Side-chain choices for a minibinder against LiuC

A binding site that combines an exposed β-strand with greasy helical surfaces poses a mixed chemical problem: backbone amides that give up water need new hydrogen-bond partners, while the nonpolar side chains beside them need a close-fitting cover. The putative enoyl-CoA hydratase/isomerase LiuC, from an uncultured marine group II/III euryarchaeote, presents such a site to a 71-residue minibinder. All structures here are modelled, and every effect on binding is a prediction drawn from them, not a measurement.

Target sequence: MGGGMGLICACDFVVAKDSTHFGFPEVRIGMIPAVILPYVARKLTLSKIRELFITGERFDNSRAESLGILYHESNLDALVSKIKKGGPNAQKEIKSLLNKDIFSKSSSVRDTELAMLISKIREGSECIEGINSFLEKRQPKWGK

Starting binder: SPFSFEWVILNRIPDQDERDEIKRFAAIALAEEGYEGLSEDEVDAFLDAAKKAFSERFGDDDSDYILARLN

In silico complex, binder last:
């Protein structure tokens, strides 16, 4: 449960096939889930982390979905289809950006860094292909 | 594979730091399922098997796929 929670919070998507239970029970043995906390914080608000870490309570798929842990669609084929429509390098940049704590930076520093990033991405071949495919009303050709 | 899985975990275009952290969490999760003392190569084989299967199925070499049991 604890190691599994770290795994699912560290990854982008979790697709369930069957009902299960989730939880952070470390408090019930006088421990804390410190190793997984940075990854849990990617998916849960601090308010929900306080509730779940302090109570150690178990929760089901419905609550896991509403918290943002469990993807809302159980059809993996449908999820992968949506993912493949996007530019893979843009997806990598989204993850890199979200894994940095950009929201704690001053707005001036944040805005400058984001502007530099967008300028770099806009000049890349992936963005050029994305724009061209959109204007030509065709599917984009990623990774060529 | 000695592992039983009921969930698919997908990680899109992981960098090496992400792969290292996932490998650590995978080793911990496997130990919780009763598979303790796995070498790094054995954990890698577990992760590679799921990736191979789903990458072939979907034609997607850009993602990592993990089969896991979450209890």
């Amino acid at each position: 449960m604890g190691g599994g929670m770290g795994l699912i919070c560290a990854c982008d998507f979790v697709v369930a096939k069957d009902s299960t239970h989730f939880g952070f029970p470390e408090v019930r043995i006088g421990m804390i889930p410190a190793v997984i906390l940075p990854y849990v914080a990617r998916k849960l608000t601090l308010s929900k982390i306080r509730e779940l870490f302090i109570t150690g309570e178990r929760f089901d798929n419905s609550r896991a979905e509403s918290l943002g842990i469990l993807y809302h669609e159980s059809n993996l084929d449908a999820l992968v289809s949506k993912i493949k429509k996007g530019g893979p390098n843009a997806q990598k940049e989204i993850k890199s950006l979200l894994n940095k704590d950009i929201f704690s930076k001053s707005s001036s520093v944040r805005d400058t860094e984001l502007a530099m990033l967008i300028s770099k991405i806009r000049e890349g071949s992936e963005c050029i292909e994305g724009i061209n495919s959109f204007l030509e009303k065709r599917q984009p050709k990623w990774g060529k | 594979s000695p592992f039983s899985f009921e969930w698919v975990i997908l990680n899109r275009i992981p960098d090496q730091d992400e792969r290292d952290e996932i490998k650590r969490f995978a080793a911990i999760a496997l130990a919780e399922e009763g598979y303790e003392g796995l070498s790094e190569d054995e954990v890698d084989a577990f992760l590679d098997a799921a990736k191979k299967a789903f990458s072939e199925r979907f034609g997607d070499d850009d993602s990592d796929y993990i089969l896991a049991r979450l209890n």

The starting binder lays its first strand along target residues D12 to K17. Its first helix covers target L7, A10 and Y39, and its second meets target L76, D77 and V80. Substitutions always refer to the binder, and each mutant is made from, and compared with, the best design so far.

The first mutant, D61F, replaces a loop aspartate that has no lasting contact with the target. Predicted binding is improved, and the substitution is kept. The phenylalanine rests against target V80, I83 and K84, probably burying nonpolar surface that a carboxylate suits poorly. The binder also moves, giving up the backbone hydrogen bonds from its E6 and V8 to target K17 and V15.

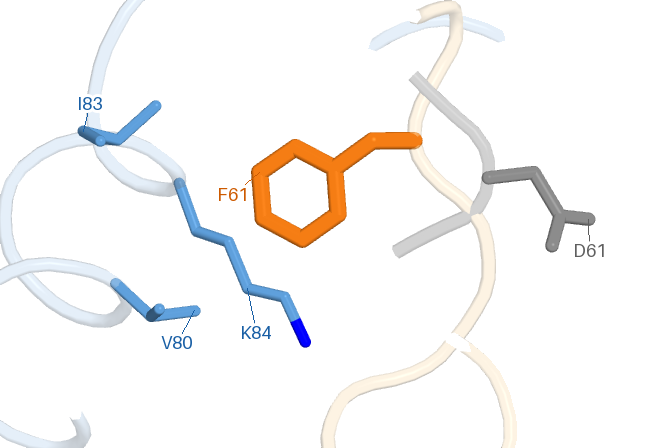
D61F beside target V80, I83 and K84, with the old side chain gray, the new one orange and target residues blue. Here and below, any dashes link polar atoms that lie close in one sampled model; only those that persist from model to model count as bonds in the text.

I9G removes a first-strand side chain that, in this pose, leans on target L76. Predicted binding improves, and this mutant becomes the best design so far. Glycine only grazes target C11, F13 and V14, but the binder resettles with both backbone bonds restored and its W7 against target I8 and V14. Removing bulk may let the paired strands sit closer.

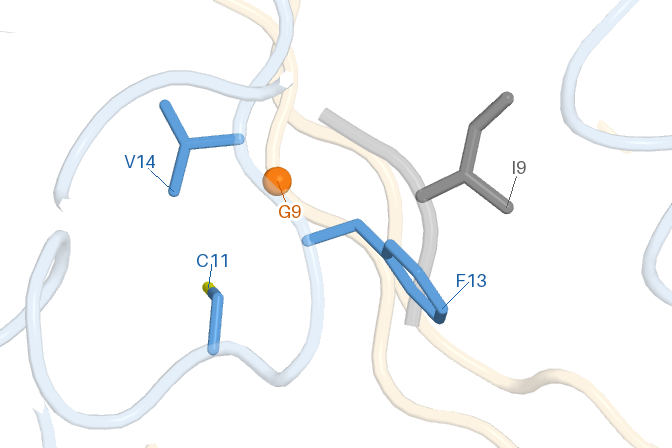
I9G with target C11, F13 and V14, the old binder superimposed on the new pose.

L70I alters a loop leucine near the binder's C-terminus that now has no regular partner on the target. Predicted binding is greatly reduced. The isoleucine touches target I8, V14, A16, T20 and F22, and its backbone bonds to V15 and K17, while binder E6 and W7 lose their hold there. These new contacts appear to come at the expense of a better arrangement.

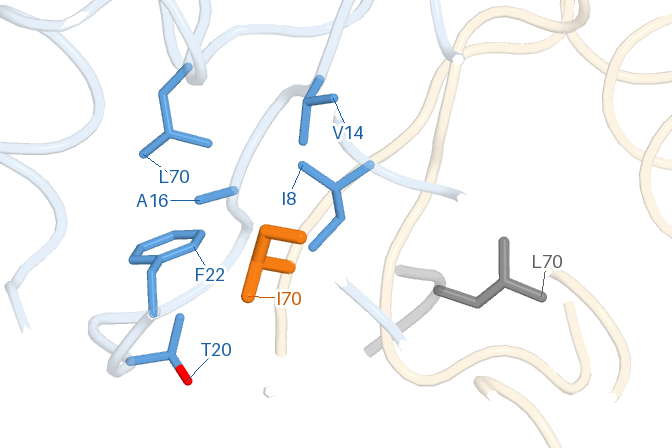
L70I with target I8, V14, A16, T20, F22 and L70, the old binder superimposed on the new pose.

In L10Q, the leucine being replaced lies against target F13 and I83, and its backbone hydrogen-bonds to D12 and F13. The result is a large reduction in predicted binding. Glutamine keeps no persistent contact, and the binder is displaced. A polar amide is probably a poor replacement for a hydrocarbon that anchors the strand.

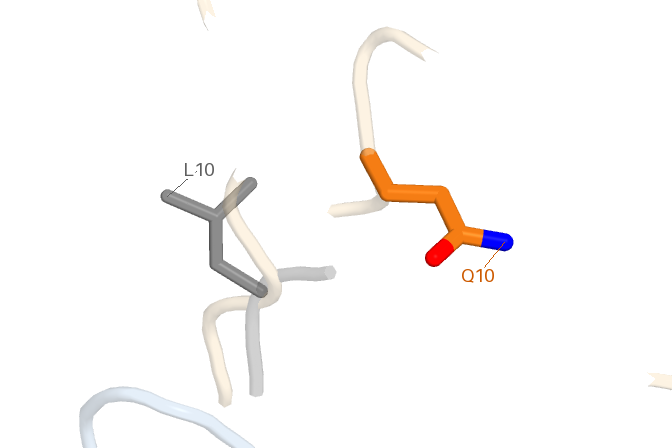
L10Q, with the old binder superimposed on the new pose and no target residue near enough to draw.

Another mutant combines G9N, N11M, A29V and D62Y. On the target, binder G9 grazes the strand, N11 touches C11 and bonds to the A10 backbone, A29 brushes G3, G4 and L7, and D62 has no stable partner. Predicted binding is sharply reduced. V29 reaches target L7 and Y62 brushes P88, but positions 9 and 11 disengage. Renewed bulk at position 9 may contribute, though no substitution is isolated.

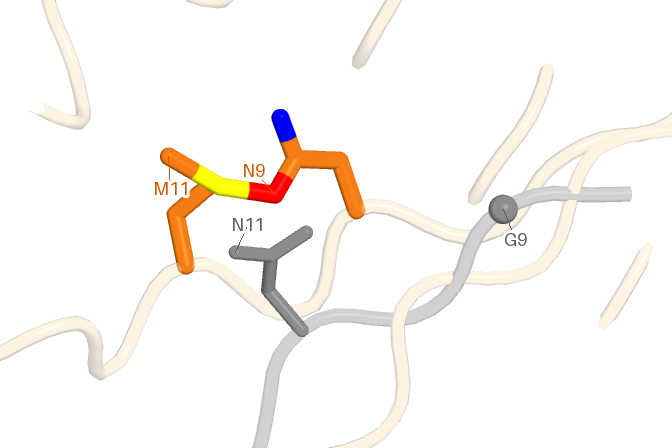
N11M and G9N, with the old binder superimposed on the new pose and no target residue near enough to draw.

V8P, N11Q, R12L and R57K are made together. Besides N11, they affect V8, which pairs with target V15 and touches K17 and L76; R12, which bonds to target D12, Q91 and K95 and touches I83; and R57, which forms a salt bridge with target D77. Predicted binding is strongly reduced. The altered strand positions all detach, and K57 hardly reaches target D77. Proline, lacking a backbone NH, could disrupt the pairing, but the other substitutions may share responsibility.

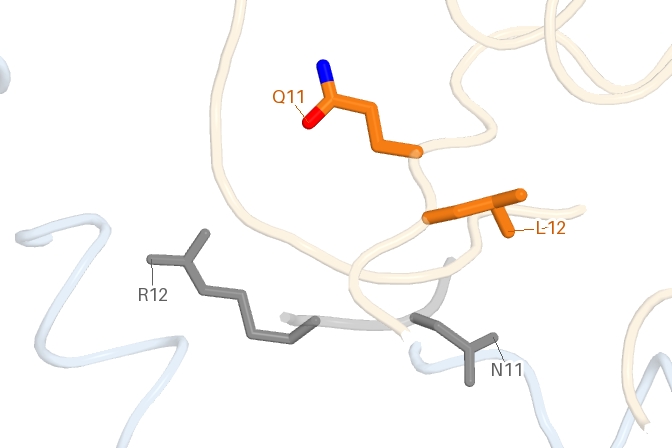
R12L and N11Q, with the old binder superimposed on the new pose and no target residue near enough to draw.

F25L changes a first-helix residue that covers target G6, L7, A10, I36 and Y39. Predicted binding is essentially unchanged, and the substitution is not adopted. Leucine still meets target G6, L7 and Y39, although hydrogen bonds from binder E21 and E32 to target Y39 and M1 disappear. This patch apparently does not require an aromatic ring.

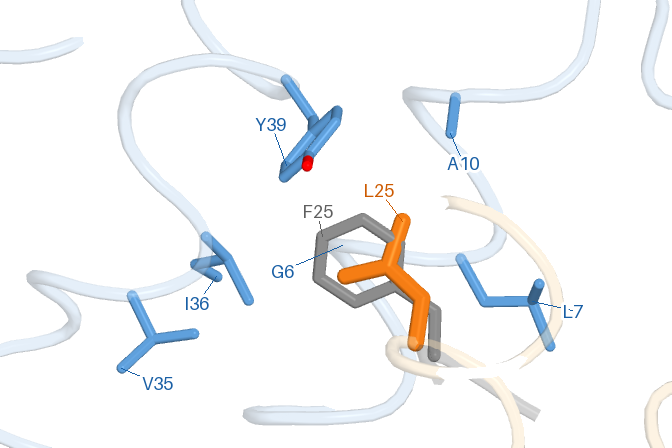
F25L with target G6, L7, A10, V35, I36 and Y39.

The combination N11P, F25I, E32S and F61D alters the residues that touch target C11, cover the patch around L7, bond to the backbone of M1 to G3, and rest on V80, I83 and K84, respectively. Predicted binding is greatly reduced. No reliable placement of the binder emerges, so new contacts cannot be assigned. Reversing the favorable D61F and putting proline in the strand are both plausible causes.

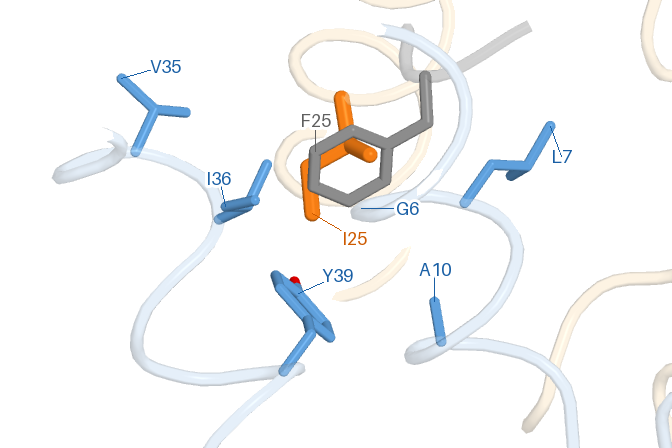
F25I with target G6, L7, A10, V35, I36 and Y39.

V8I adds one methylene to the valine that pairs with target V15 and touches K17 and L76. Predicted binding is reduced. The binder slips, leaving isoleucine only faintly in touch with target C11 and breaking the backbone bonds to target K17 and D12. The position seems sensitive to side-chain size.

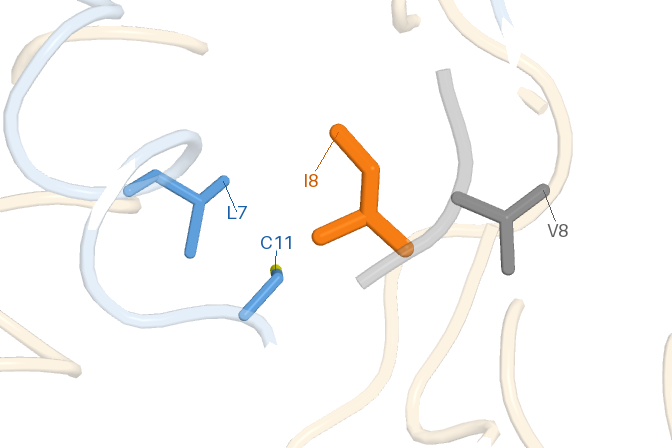
V8I with target L7 and C11, the old binder superimposed on the new pose.

E21L replaces a first-helix glutamate that lies against target Y39 and hydrogen-bonds to it. Here predicted binding is reduced. Leucine meets target V35 and Y39, but cannot form that bond, and the repositioned binder loses its pairing with target V15 and K17. The polar contact may help to orient the helix.

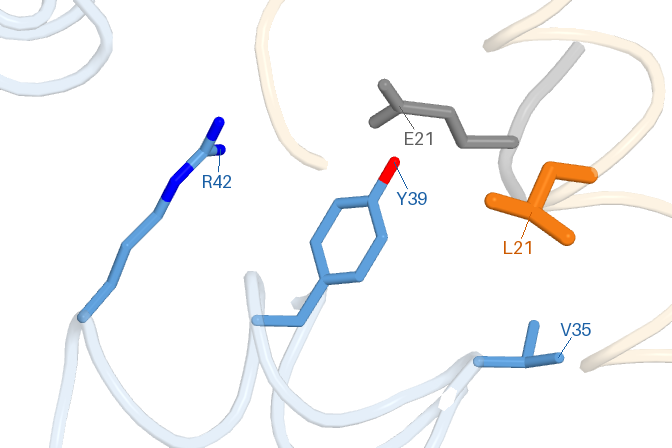
E21L with target V35, Y39 and R42.

L10P returns to the leucine that pairs with target D12 and F13 and touches I83. A large reduction in predicted binding follows. In the altered pose, proline retains only a backbone bond to target K95. It offers neither leucine's nonpolar reach nor an amide hydrogen, which probably explains the lost pairing.

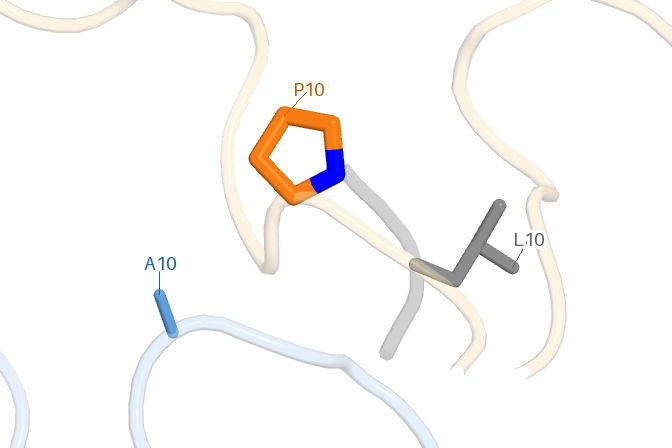
L10P with target A10, the old binder superimposed on the new pose.

N11E, E21L, R57H and I66F together change the partners of target C11, Y39 and D77, plus a second-strand residue currently free of the target. Predicted binding is much reduced. E11 disengages, L21 touches target V35 and Y39, H57 hydrogen-bonds to target D77 in place of the salt bridge, and F66 skims target D12, F13 and K95. E21L is unfavorable alone, but the further loss cannot be apportioned among the others.

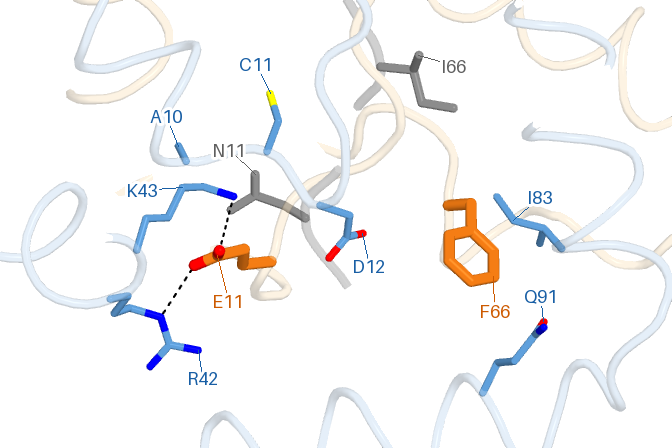
I66F and N11E with target A10, C11, D12, R42, K43, I83 and Q91, the old binder superimposed on the new pose.

F54M exchanges a second-helix phenylalanine that rests on target V80. Predicted binding stays about the same, and phenylalanine is retained. Methionine contacts target L76 instead, suggesting that either nonpolar side chain can serve this helical face.

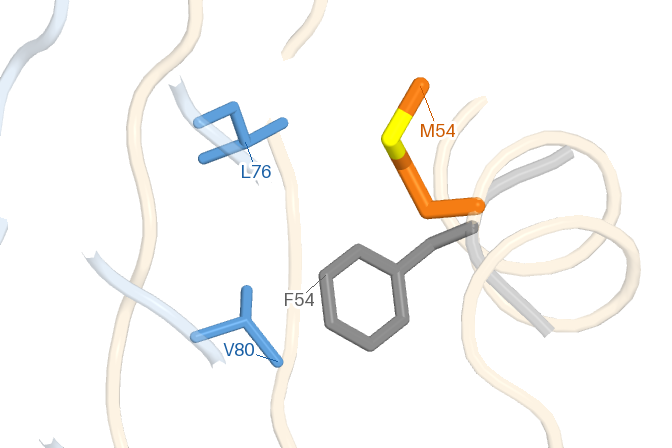
F54M with target L76 and V80.

V8A trims the strand valine beside target V15, K17 and L76. Predicted binding is greatly reduced. Alanine makes no lasting contact, and binder E6 and W7 are dislodged too. Since isoleucine is also unfavorable, valine seems to offer the best fit, while alanine's weaker preference for strands may add to the penalty.

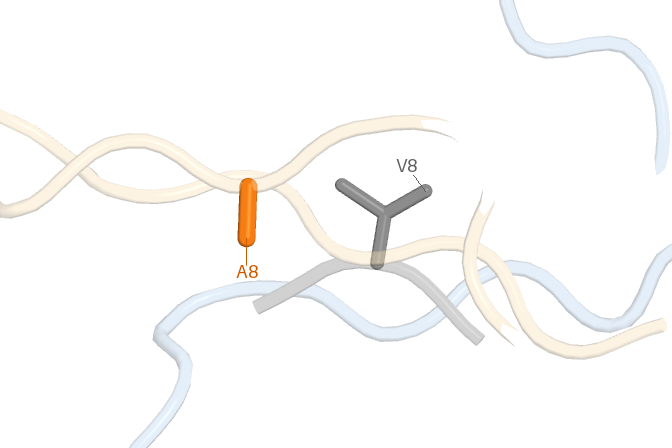
V8A, with the old binder superimposed on the new pose and no target residue near enough to draw.

E18R reverses the charge of a first-helix glutamate that lies near target D12 and forms a salt bridge with K95. This mutant's predicted binding is strongly reduced. Arginine lies against target Y39, and the pairing with V15 and K17 is lost. The attraction to the lysine apparently matters more than any repulsion from the aspartate.

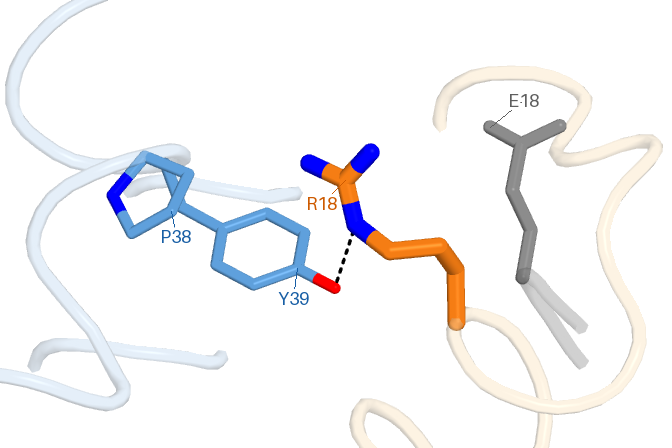
E18R with target P38 and Y39, the old binder superimposed on the new pose.

A further mutant carries L10E, I22L, D62I and Y65F. Binder L10 sits against target F13 and I83, and I22 against L7 and A10, whereas D62 and Y65 have no consistent partners. Predicted binding is greatly reduced, and the model gives no dependable pose. A charge at position 10 is a likely cause, given the other results there, though it is not tested alone.

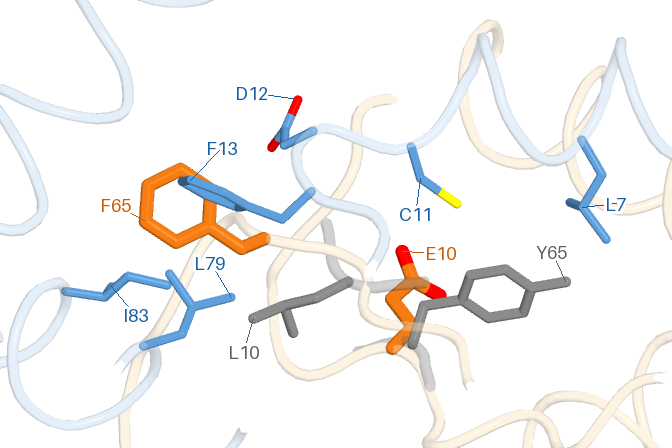
Y65F and L10E with target L7, C11, D12, F13, L79 and I83, the mutant superimposed on the earlier design's pose.

R69Y replaces a C-terminal loop arginine that makes no sustained target contact. Predicted binding is sharply reduced. Tyrosine settles against target V15, K17 and L76, the very residues that binder V8 had engaged, while binder E6 and W7 lose contacts. As with L70I, the tail seems to compete with the first strand.

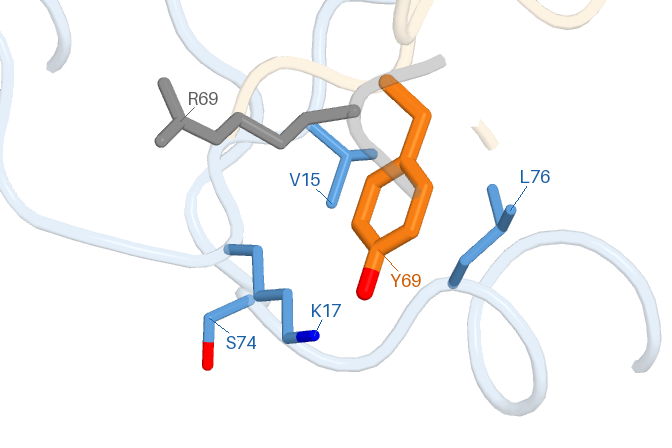
R69Y with target V15, K17, S74 and L76, the old binder superimposed on the new pose.

N11L, F25L, A26Y and D62P are introduced together. Binder N11 touches target C11 and bonds to A10, F25 covers the patch around target L7, A26 brushes L7, and D62 has no stable partner. Predicted binding is improved, and all four substitutions are kept. L11 stays against target C11, L25 meets G6, L7 and Y39, Y26 lies on L7, and P62 rests on K84. Binder L10 gains target L76, L79 and V80, while R12 loses I83 and its bond to Q91. Fuller nonpolar coverage may explain the gain. F25L is neutral alone, and none of the others can be credited individually.

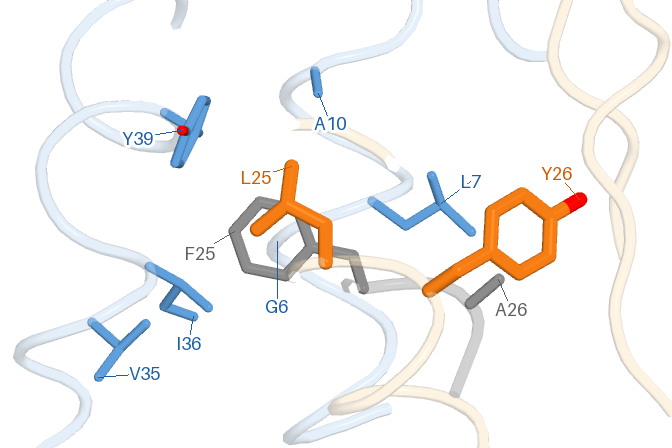
F25L and A26Y with target G6, L7, A10, V35, I36 and Y39.

This mutant is the best design overall. It carries I9G, N11L, F25L, A26Y, D61F and D62P, and its predicted binding is greatly improved over the start, with a confidently modelled interface.

Final binder: SPFSFEWVGLLRIPDQDERDEIKRLYAIALAEEGYEGLSEDEVDAFLDAAKKAFSERFGDFPSDYILARLN

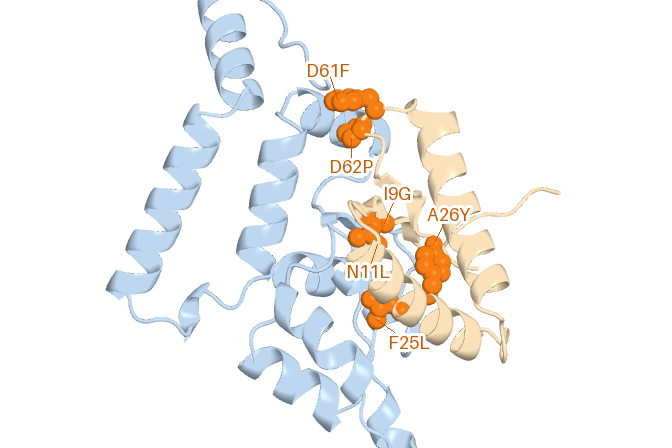
The final complex, with the target pale blue, the binder pale orange and side chains that differ from the start as orange spheres.

For this target, the predictions favor a binder strand that pairs through positions 6, 8 and 10 with target K17, V15, F13 and D12. Along it they favor valine at 8, glycine over isoleucine at 9 and leucine at 10, with W7 covering target I8 and V14. Leucine is accommodated at 11, at least in combination. The first helix is best served by phenylalanine or leucine at 25, over target L7, and by glutamates at 18 and 21, which in the designs tested face target K95 and Y39. Position 54 accepts phenylalanine or methionine, and position 61 favors phenylalanine over aspartate, its ring finally lying against target P88 and W142. The salt bridge from binder R57 to target D77 persists, though it is never tested alone.

The predictions disfavor proline in the pairing strand, polar side chains at 10, a change of size at 8, a positive charge at 18, and tail substitutions that compete for the target's strand. Added nonpolar contact appears most useful when the binder can still complete its backbone pairing.